The starting design was a 124-residue nanobody with no reliably predicted position on its target, the mitochondrial ATP synthase gamma subunit (ATPC) of Arabidopsis thaliana.

Target sequence: ISTQVVRNRMKSVKNIQKITKAMKMVAASKLRAVQGRAENSRGLWQPFTALLGDNPSIDVKKSVVVTLSSDKGLCGGINSTVVKVSRALYKLNAGPEKEVQFVIVGEKAKAIMFRDSKNDIVLSVTELNKNPLNYAQVSVLADDILKNVEFDALRIVYNKFHSVVAFLPTVSTVLSPEIIEKESEIGGKLGELDSYEIEGGETKGEILQNLAEFQFSCVMFNAVLENACSEMGARMSAMDSSSRNAGEMLDRLTLTYNRTRQASITTELIEIISGASALEAAK

Starting nanobody: EVQLVESGGGVVQPGRSLRLSCAASGFTFSDYWMHWVRQAPGKGLEWIGNIYYSGSTFYNPSLKSLVTISRDDSTNTLYLQMNSLRAEDTAIYYCARLPKYYSWSGTRLSFDYWGKGTLVTVSS

Predicted structure:
């Protein structure tokens, strides 16, 4: 192997190292911008969810799986994981008188699921994260879903953020007002709402509808923020690993280059760089 | 070229029924939510209802007992059945499509194509 071939490989690897370092830093900056907000949003409507219920095992006729994914790749297993969980939910909830449909957020899950689930996709949104996320933006998305998709239970699939090296596939369930009311007749927690005085001209049904809509927007806001954090953390880890591997390869190529160059000066016998070149350099 | 063509309008007596059709071409009909919207003379647009490819329908609560929306994906046709017509139902009736796949920063979730409309006149 010639010194020119080694030098060309070193240039290519150095460019890869620079690009992956830059991508890591961009991901780190984006993670810092949203991490606190994601963590703070986890409890935004916890008492409300406890009141209205999120029963993940409830048996309903119409389930809608909201699959949250990224628009960009190079983020480890973030997107394949949510697709896998979404498909598992489909198998668990589909049946002779049960219907399961998908709402997909993000290009990556859309691309994967389009191949075999296109007829079950009722709504797909991309480029949500192109602008900084805020509650108003996510509440409009939640409204789009509520106004265009019929459901008994919504199951939101996302990656809950733990750290730059860990994310947790998570399913959050939001029930329709009809199902919530039915569960309260069985003696659920909704009975606590009946003890409150209803003011103004609103009926119990209207109040329940408004509460369920607000619950859904809050859960969606947290889920979108969590998945964005997990995406950025996974991208940081992938880029760090790629940059480190490029650095190690560059070090080995540099050592091989110097040995090849020195051998060319004193002898003509060493021109080969192989998978063992790093091992020879270690000698 | 995307086309939505309404038909079946005309003059009809009060109390009668009428079925409107919307023929769709130039796109994958099943990739869109289909809507009916009307505009009475001198009034704003009034949403009638929608239907998505699975057959599920949503209606304007004020009209729900008077209308039925259906679709035939084999012929790419949307239908509006109106019953017990009244003079106030005189309007231009439009079909419109709403994409189910959209980009947040590009084409927003809104009616992106409309038909030219068909006039329904309810008079004695």
């Amino acid at each position: 192997i010639s010194t020119q071939v080694v030098r060309n490989r070193m240039k290519s690897v150095k460019n890869i190292q620079k690009i992956t370092k830059a991508m890591k830093m961009v991901a780190a900056s984006k993670l810092r911008a949203v991490q606190g907000r994601a963590e703070n949003s986890r409890g935004l409507w916890q008492p409300f969810t406890a009141l209205l219920g999120d029963n993940p095992s409830i048996d309903v006729k119409k389930s809608v799986v909201v699959t949250l994914s990224s628009d960009k790749g190079l983020c480890g297993g973030i997107n394949s994981t949510v697709v896998k969980v979404s498909r598992a939910l489909y198998k668990l909830n589909a049946g002779p008188e049960k219907e399961v449909q998908f709402v997909i957020v993000g290009e990556k899950a859309k691309a994967i699921m389009f191949r075999d689930s296109k007829n079950d996709i009722v709504l797909s949104v991309t480029e949500l994260n192109k602008n900084p996320l805020n509650y108003a933006q996510v509440s409009v998305l939640a409204d789009d879903i509520l106004k265009n998709v019929e459901f008994d239970a919504l199951r939101i699939v996302y990656n809950k953020f733990h750290s730059v090296v860990a994310f947790l596939p998570t399913v959050s369930t939001v029930l329709s007002p009809e199902i919530i009311e039915k569960e309260s007749e069985i003696g659920g927690k909704l009975g606590e709402l009946d003890s409150y005085e209803i003011e103004g001209g609103e009926t119990k049904g209207e109040i329940l509808q408004n509460l369920a809509e607000f619950q859904f927007s809050c859960v969606m806001f947290n889920a979108v923020l969590e998945n964005a954090c997990s995406e950025m953390g996974a991208r940081m880890s992938a880029m760090d690993s790629s940059s480190r591997n490029a650095g190690e390869m560059l070090d080995r190529l540099t050592l091989t280059y110097n040995r090849t160059r020195q051998a060319s000066i004193t002898t003509e016998l060493i021109e080969i760089i192989s998978g063992a070149s790093a091992l020879e350099a270690a000698k | 070229e995307v086309q939505l063509v309404e038909s079946g309008g005309g003059v009809v007596q009060p109390g009668r029924s009428l079925r409107l059709s919307c023929a769709a071409s130039g796109f994958t009909f099943s990739d869109y939510w289909m809507h009916w919207v009307r505009q009475a003379p001198g009034k704003g647009l009034e949403w009638i209802g929608n239907i998505y490819y699975s057959g599920s329908t949503f209606y304007n609560p004020s009209l729900k007992s008077l209308v039925t929306i259906s679709r035939d994906d084999s012929t790419n046709t949307l239908y509006l059945q109106m019953n017990s017509l009244r003079a106030e139902d005189t309007a231009i009736y439009y079909c419109a499509r709403l994409p189910k796949y959209y980009s947040w920063s590009g084409t927003r979730l809104s009616f992106d194509y409309w038909g030219k409309g068909t006039l329904v006149t309810v008079s004695s």

All structures were computed, and every effect came from comparing predicted interfaces, not from measurement. Mutations were made in the nanobody, always on the best design so far, called the parent. Numbering runs sequentially along each chain and follows no antibody scheme.

## Trial 1: Charge and size in CDR1

The first trial made p.Asp31Arg/p.Trp33Ala in the binding loop CDR1, reversing a charge and removing a large ring. Without a settled pose, neither old residue had identifiable partners. Predicted binding was about the same, so the parent stayed. Neither new residue held a consistent contact with the target.

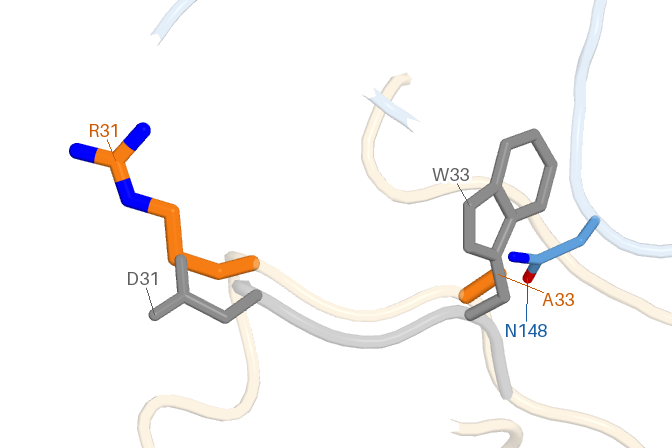
The p.Asp31Arg/p.Trp33Ala sites and target Asn148, with the parent laid onto the new pose, old side chains gray, new ones orange and target residues blue. In every panel, a dashed line is a polar contact in that particular model; the description keeps to bonds found in a majority of the models.

## Trial 2: A proline in CDR3

Next, p.Trp33Ala/p.Thr107Pro paired the same ring removal with a backbone-restricting proline in CDR3, again with no old contacts to read. The prediction hardly moved, and the mutations were dropped. This variant also lacked a dependable pose.

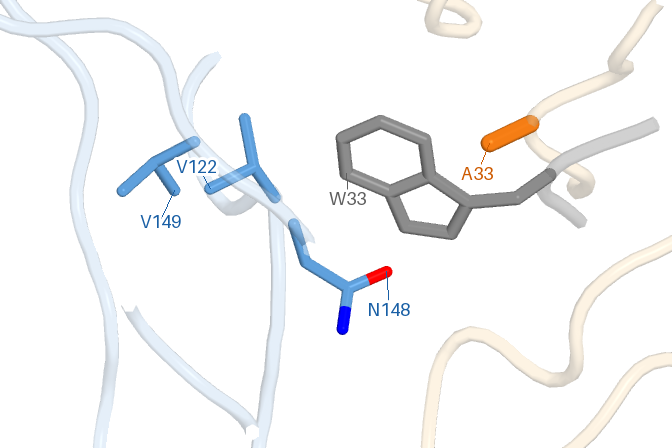
The p.Trp33Ala site with target Val122, Asn148 and Val149.

## Trial 3: Basic residues in CDR3

In the still unplaced CDR3, p.Ser103Arg/p.Arg108Lys added one positive charge and exchanged another. The variant was predicted to bind far more tightly and became the parent.

It had a defined pose, in which binder Arg103 lay against target Glu127 and formed a salt bridge, a pairing of opposite charges. Binder Lys108 sat near the similarly charged target Lys147. The bridge seemed the likelier source of the gain, although neither mutation was tested alone.

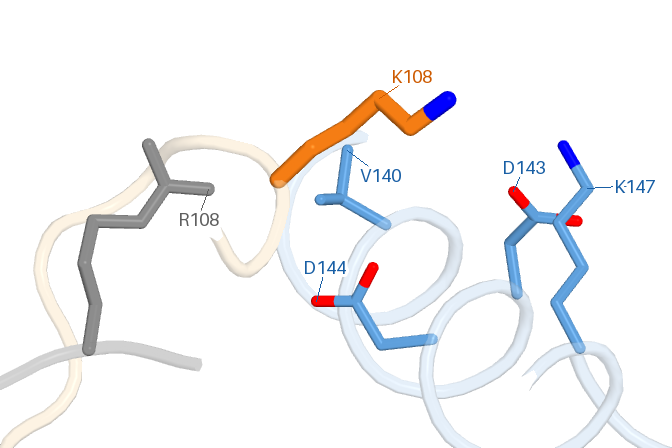
The p.Arg108Lys site with target Val140, Asp143, Asp144 and Lys147, the parent overlaid on the new pose.

## Trial 4: Four positions along CDR3

This trial made p.Lys100Asn/p.Tyr102Gln/p.Trp104Val/p.Thr107Met. Binder Lys100, Tyr102 and Trp104 had formed backbone hydrogen bonds with a target strand at Ser124 and Thr126. The tyrosine also rested on target Leu123 and Val125, and the tryptophan covered target Val125, Leu128, Gln137, Val140 and Leu141. Binder Thr107 only grazed the surface.

Predicted binding became far weaker, and the parent was kept. No reliable pose remained. Losing both rings probably uncovered a largely hydrophobic patch and undermined the strand pairing, though the four effects could not be separated.

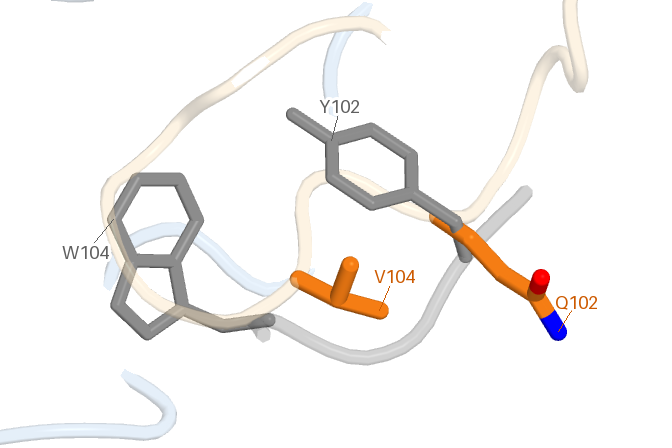
The p.Tyr102Gln/p.Trp104Val sites, the parent overlaid on the new pose, with no target residue within drawing range.

## Trial 5: A ring and three charges

In p.Trp33Ala/p.Arg103Lys/p.Lys108Arg/p.Ser110Asp, the outgoing tryptophan had leaned on target Val122, Asn148 and Val149. Binder Arg103 had bridged to target Glu127, binder Lys108 had neighboured target Lys147, and the serine had no regular partner.

This combination was predicted to bind slightly more tightly and was carried forward. Binder Lys103 preserved the bridge, while binder Arg108 gained one to target Asp143, perhaps offsetting the nearby positive charge. The new alanine and aspartate made no lasting contacts.

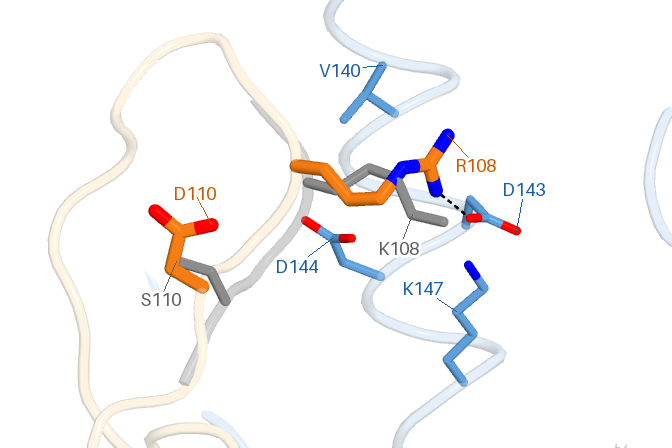
The p.Lys108Arg/p.Ser110Asp sites with target Val140, Asp143, Asp144 and Lys147.

## Trial 6: Hydroxyls in place of charges

Of the residues replaced by p.Asp31Ser/p.Lys103Thr/p.Asp110Ser, only the lysine had a steady partner, target Glu127. Predicted binding was probably weaker, so the parent stood. Binder Thr103 merely brushed target Ser124 and Thr126, while binder Leu98 settled against target Asn148. The missing salt bridge could account for a decline.

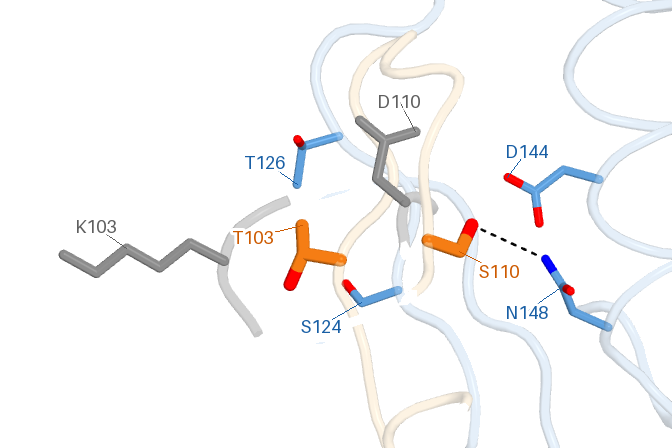
The p.Lys103Thr/p.Asp110Ser sites with target Ser124, Thr126, Asp144 and Asn148, the parent overlaid on the new pose.

## Trial 7: Three serines

With p.Pro99Ser/p.Lys103Ser/p.Asp110Ser, serines replaced a proline that lightly touched target Leu123, the lysine paired with target Glu127, and an unengaged aspartate. The result was predicted to bind far more weakly and was discarded. Its position became uncertain, possibly because the loop lost a charge anchor and a stiffening proline together.

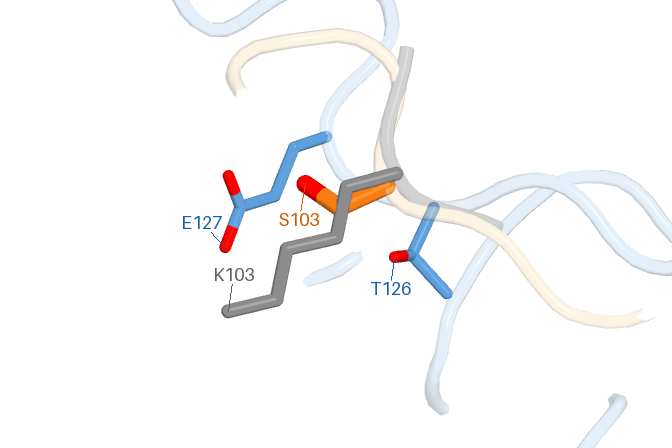
The p.Lys103Ser site with target Thr126 and Glu127.

## Trial 8: Proline at position 105

The mutations p.Lys103Ser/p.Ser105Pro/p.Asp110Ser changed the bridging lysine and two residues without consistent contacts. Modelled binding again weakened sharply, leaving the parent in place. No clear pose emerged. The overlap with trial 7 suggested that this parent relied on its bridge to target Glu127, although both trials also removed binder Asp110 and added or removed a proline.

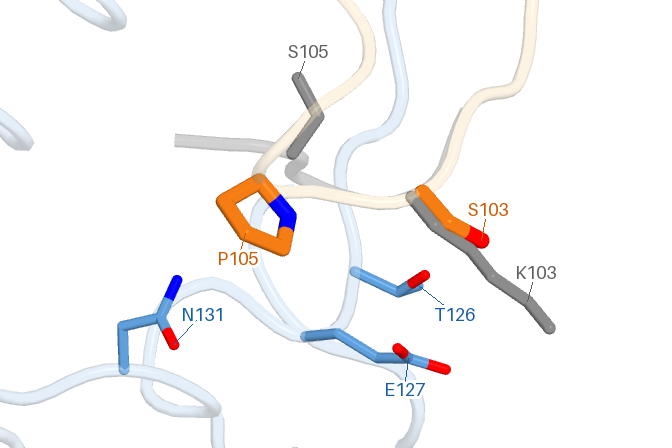
The p.Lys103Ser/p.Ser105Pro sites with target Thr126, Glu127 and Asn131.

## Trial 9: CDR2 and CDR3 together

This trial made p.Ser56Arg/p.Leu98Phe/p.Lys103Ser/p.Asp110Ser. Binder Ser56, in CDR2, had hydrogen-bonded to target Glu150, and binder Leu98 had just reached target Asn148. The lysine had paired with target Glu127, while the aspartate had no steady partner.

The variant was predicted to bind more tightly and took over as parent. Binder Arg56 formed a salt bridge with target Glu150, and binder Phe98 nestled against target Leu123, Asp144 and Asn148. Binder His35 and Trp47 gained contact with target Lys147, the histidine also hydrogen-bonding to target Asn148, while binder Tyr53 left target Gln101.

Binder Ser103 only skimmed target Thr126 and Glu127. The old bridge was therefore dispensable here, plausibly because the larger ring and the other new contacts supplied a different anchor.

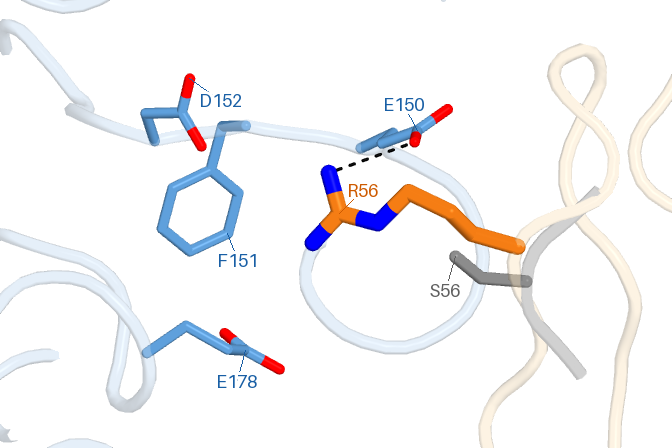
The p.Ser56Arg site with target Glu150, Phe151, Asp152 and Glu178.

## Trial 10: Positions 56, 98 and 99

Next, p.Arg56Ser/p.Phe98Val/p.Pro99Thr altered the arginine paired with target Glu150, the ring against target Leu123, Asp144 and Asn148, and the proline at the edge of that leucine. Much weaker binding was predicted, and the parent was retained. The variant could not be placed reliably. Valine probably could not fill the ring's space, and removing proline may have loosened CDR3.

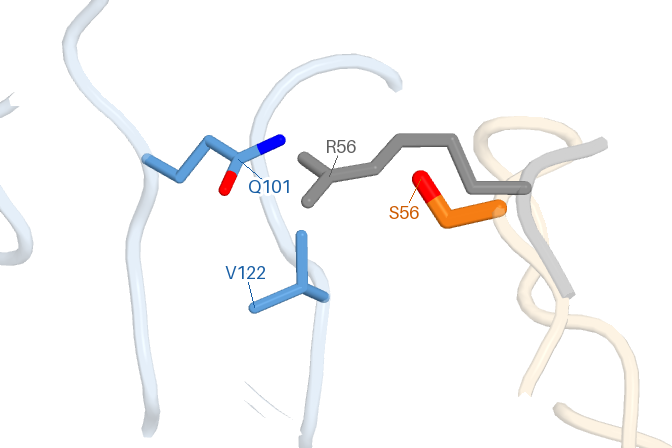
The p.Arg56Ser site with target Gln101 and Val122, the parent overlaid on the new pose.

## Trial 11: Valine at position 33

The single mutation p.Ala33Val enlarged a residue in faint contact with target Asn148. This variant was predicted to bind more weakly and was set aside.

Valine touched that asparagine just as lightly, but contacts shifted elsewhere. Binder His35 and Trp47 lost their packing against target Lys147, and binder Phe58 left target Gln209, while binder Tyr52, Tyr101 and Ser103 gained contacts. The branched side chain may have nudged the interface into a poorer fit.

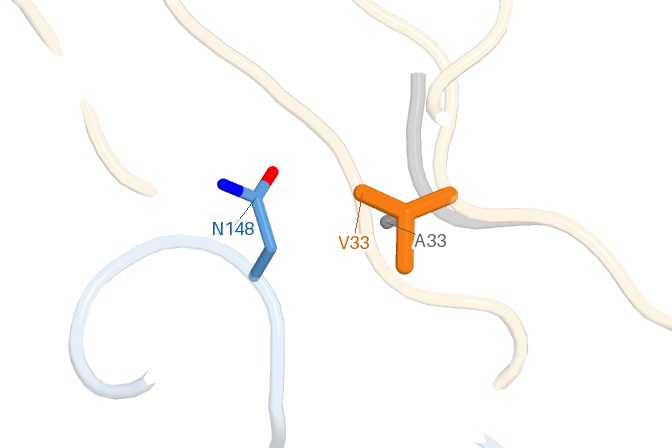
The p.Ala33Val site with target Asn148.

## Trial 12: Valine with histidine

In p.Ala33Val/p.Tyr53His, the same change beside target Asn148 accompanied replacement of a CDR2 tyrosine with no stable contact. Weaker binding was again predicted, so the parent remained. Binder His53 only grazed target Lys62, Glu99, Gln101 and Glu150. Binder His35 and Phe58 lost their packing as before, and binder Arg56 lost its salt bridge. Histidine evidently did not compensate for valine.

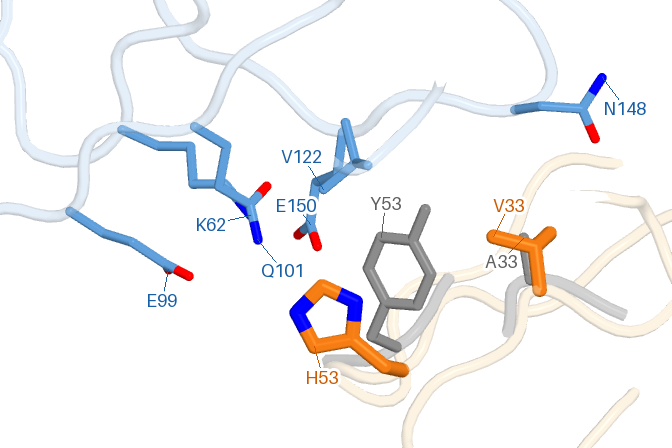
The p.Ala33Val/p.Tyr53His sites with target Lys62, Glu99, Gln101, Val122, Asn148 and Glu150.

## Trial 13: Threonine, serine and isoleucine

The mutations p.Ala33Thr/p.Arg56Ser/p.Phe98Ile replaced two neighbours of target Asn148 and the arginine bridging to target Glu150. The design was predicted to bind more weakly and was not kept.

Binder Thr33 hydrogen-bonded to the backbone of target Asn148, and binder Ser56 to target Glu150. Binder Ile98 still met the asparagine but no longer packed against target Leu123 or Asp144. Reduced packing was a plausible cause, as was threonine's valine-like branching.

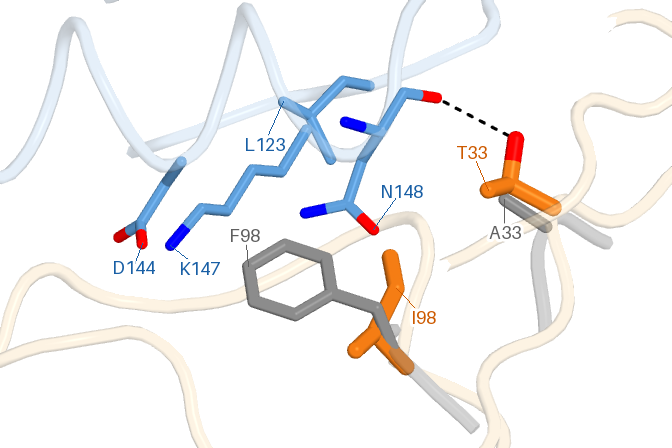
The p.Ala33Thr/p.Phe98Ile sites with target Leu123, Asp144, Lys147 and Asn148.

## Trial 14: Serines in CDR1 and CDR2

With p.Ala33Ser/p.Arg56Ser, serines replaced the alanine near target Asn148 and the arginine paired with target Glu150. Predicted binding was essentially unchanged, and the parent stayed.

Each serine hydrogen-bonded to its predecessor's target partner, and binder Tyr53 regained target Gln101. Either the salt bridge mattered little or these contacts made up for it. Comparison with trial 13 also pointed toward binder Phe98, without isolating it.

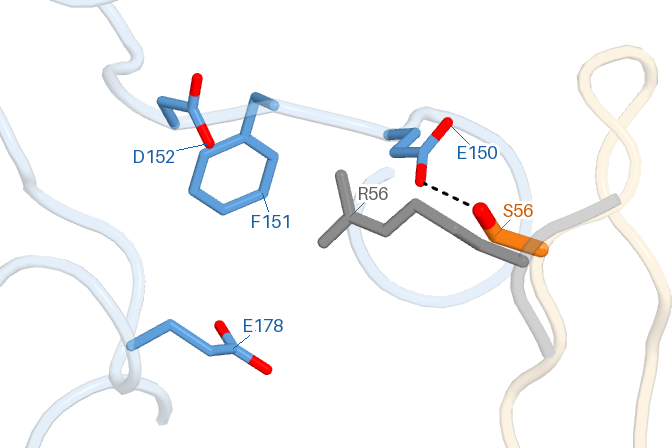
The p.Arg56Ser site with target Glu150, Phe151, Asp152 and Glu178.

## The resulting design

The best design came from trial 9 and was predicted to bind far more tightly than the start, with moderate confidence in its interface. Binder positions 103, 108 and 110 had returned to their original residues, leaving only p.Trp33Ala/p.Ser56Arg/p.Leu98Phe.

Final nanobody: EVQLVESGGGVVQPGRSLRLSCAASGFTFSDYAMHWVRQAPGKGLEWIGNIYYSGRTFYNPSLKSLVTISRDDSTNTLYLQMNSLRAEDTAIYYCARFPKYYSWSGTRLSFDYWGKGTLVTVSS

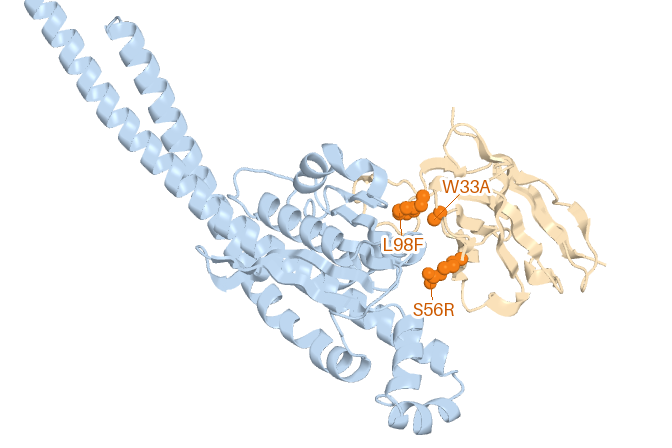
The whole final complex, with the target pale blue, the binder pale orange and side chains that differ from the start as orange spheres.

The predictions favored a CDR3 that paired its backbone with the target strand at Ser124 and Thr126, while the binder's aromatic Tyr102 and Trp104 covered the adjoining hydrophobic surface. They also favored a ring at binder position 98, reaching target Leu123, Asp144 and Asn148.

Around target Lys147 to Glu150, the preferred binder supplied packing and hydrogen bonds through His35, Trp47 and CDR2. Target Glu150 accepted arginine at binder position 56, or serine when position 33 was also serine. A positive residue at binder position 103 appeared useful until this second patch was better engaged.

In that final arrangement, the predictions favored small, unbranched alanine or serine at binder position 33. They argued against valine there and, less certainly because the mutations came in groups, against valine or isoleucine at position 98, replacing Pro99, or stripping CDR3 of its aromatic rings.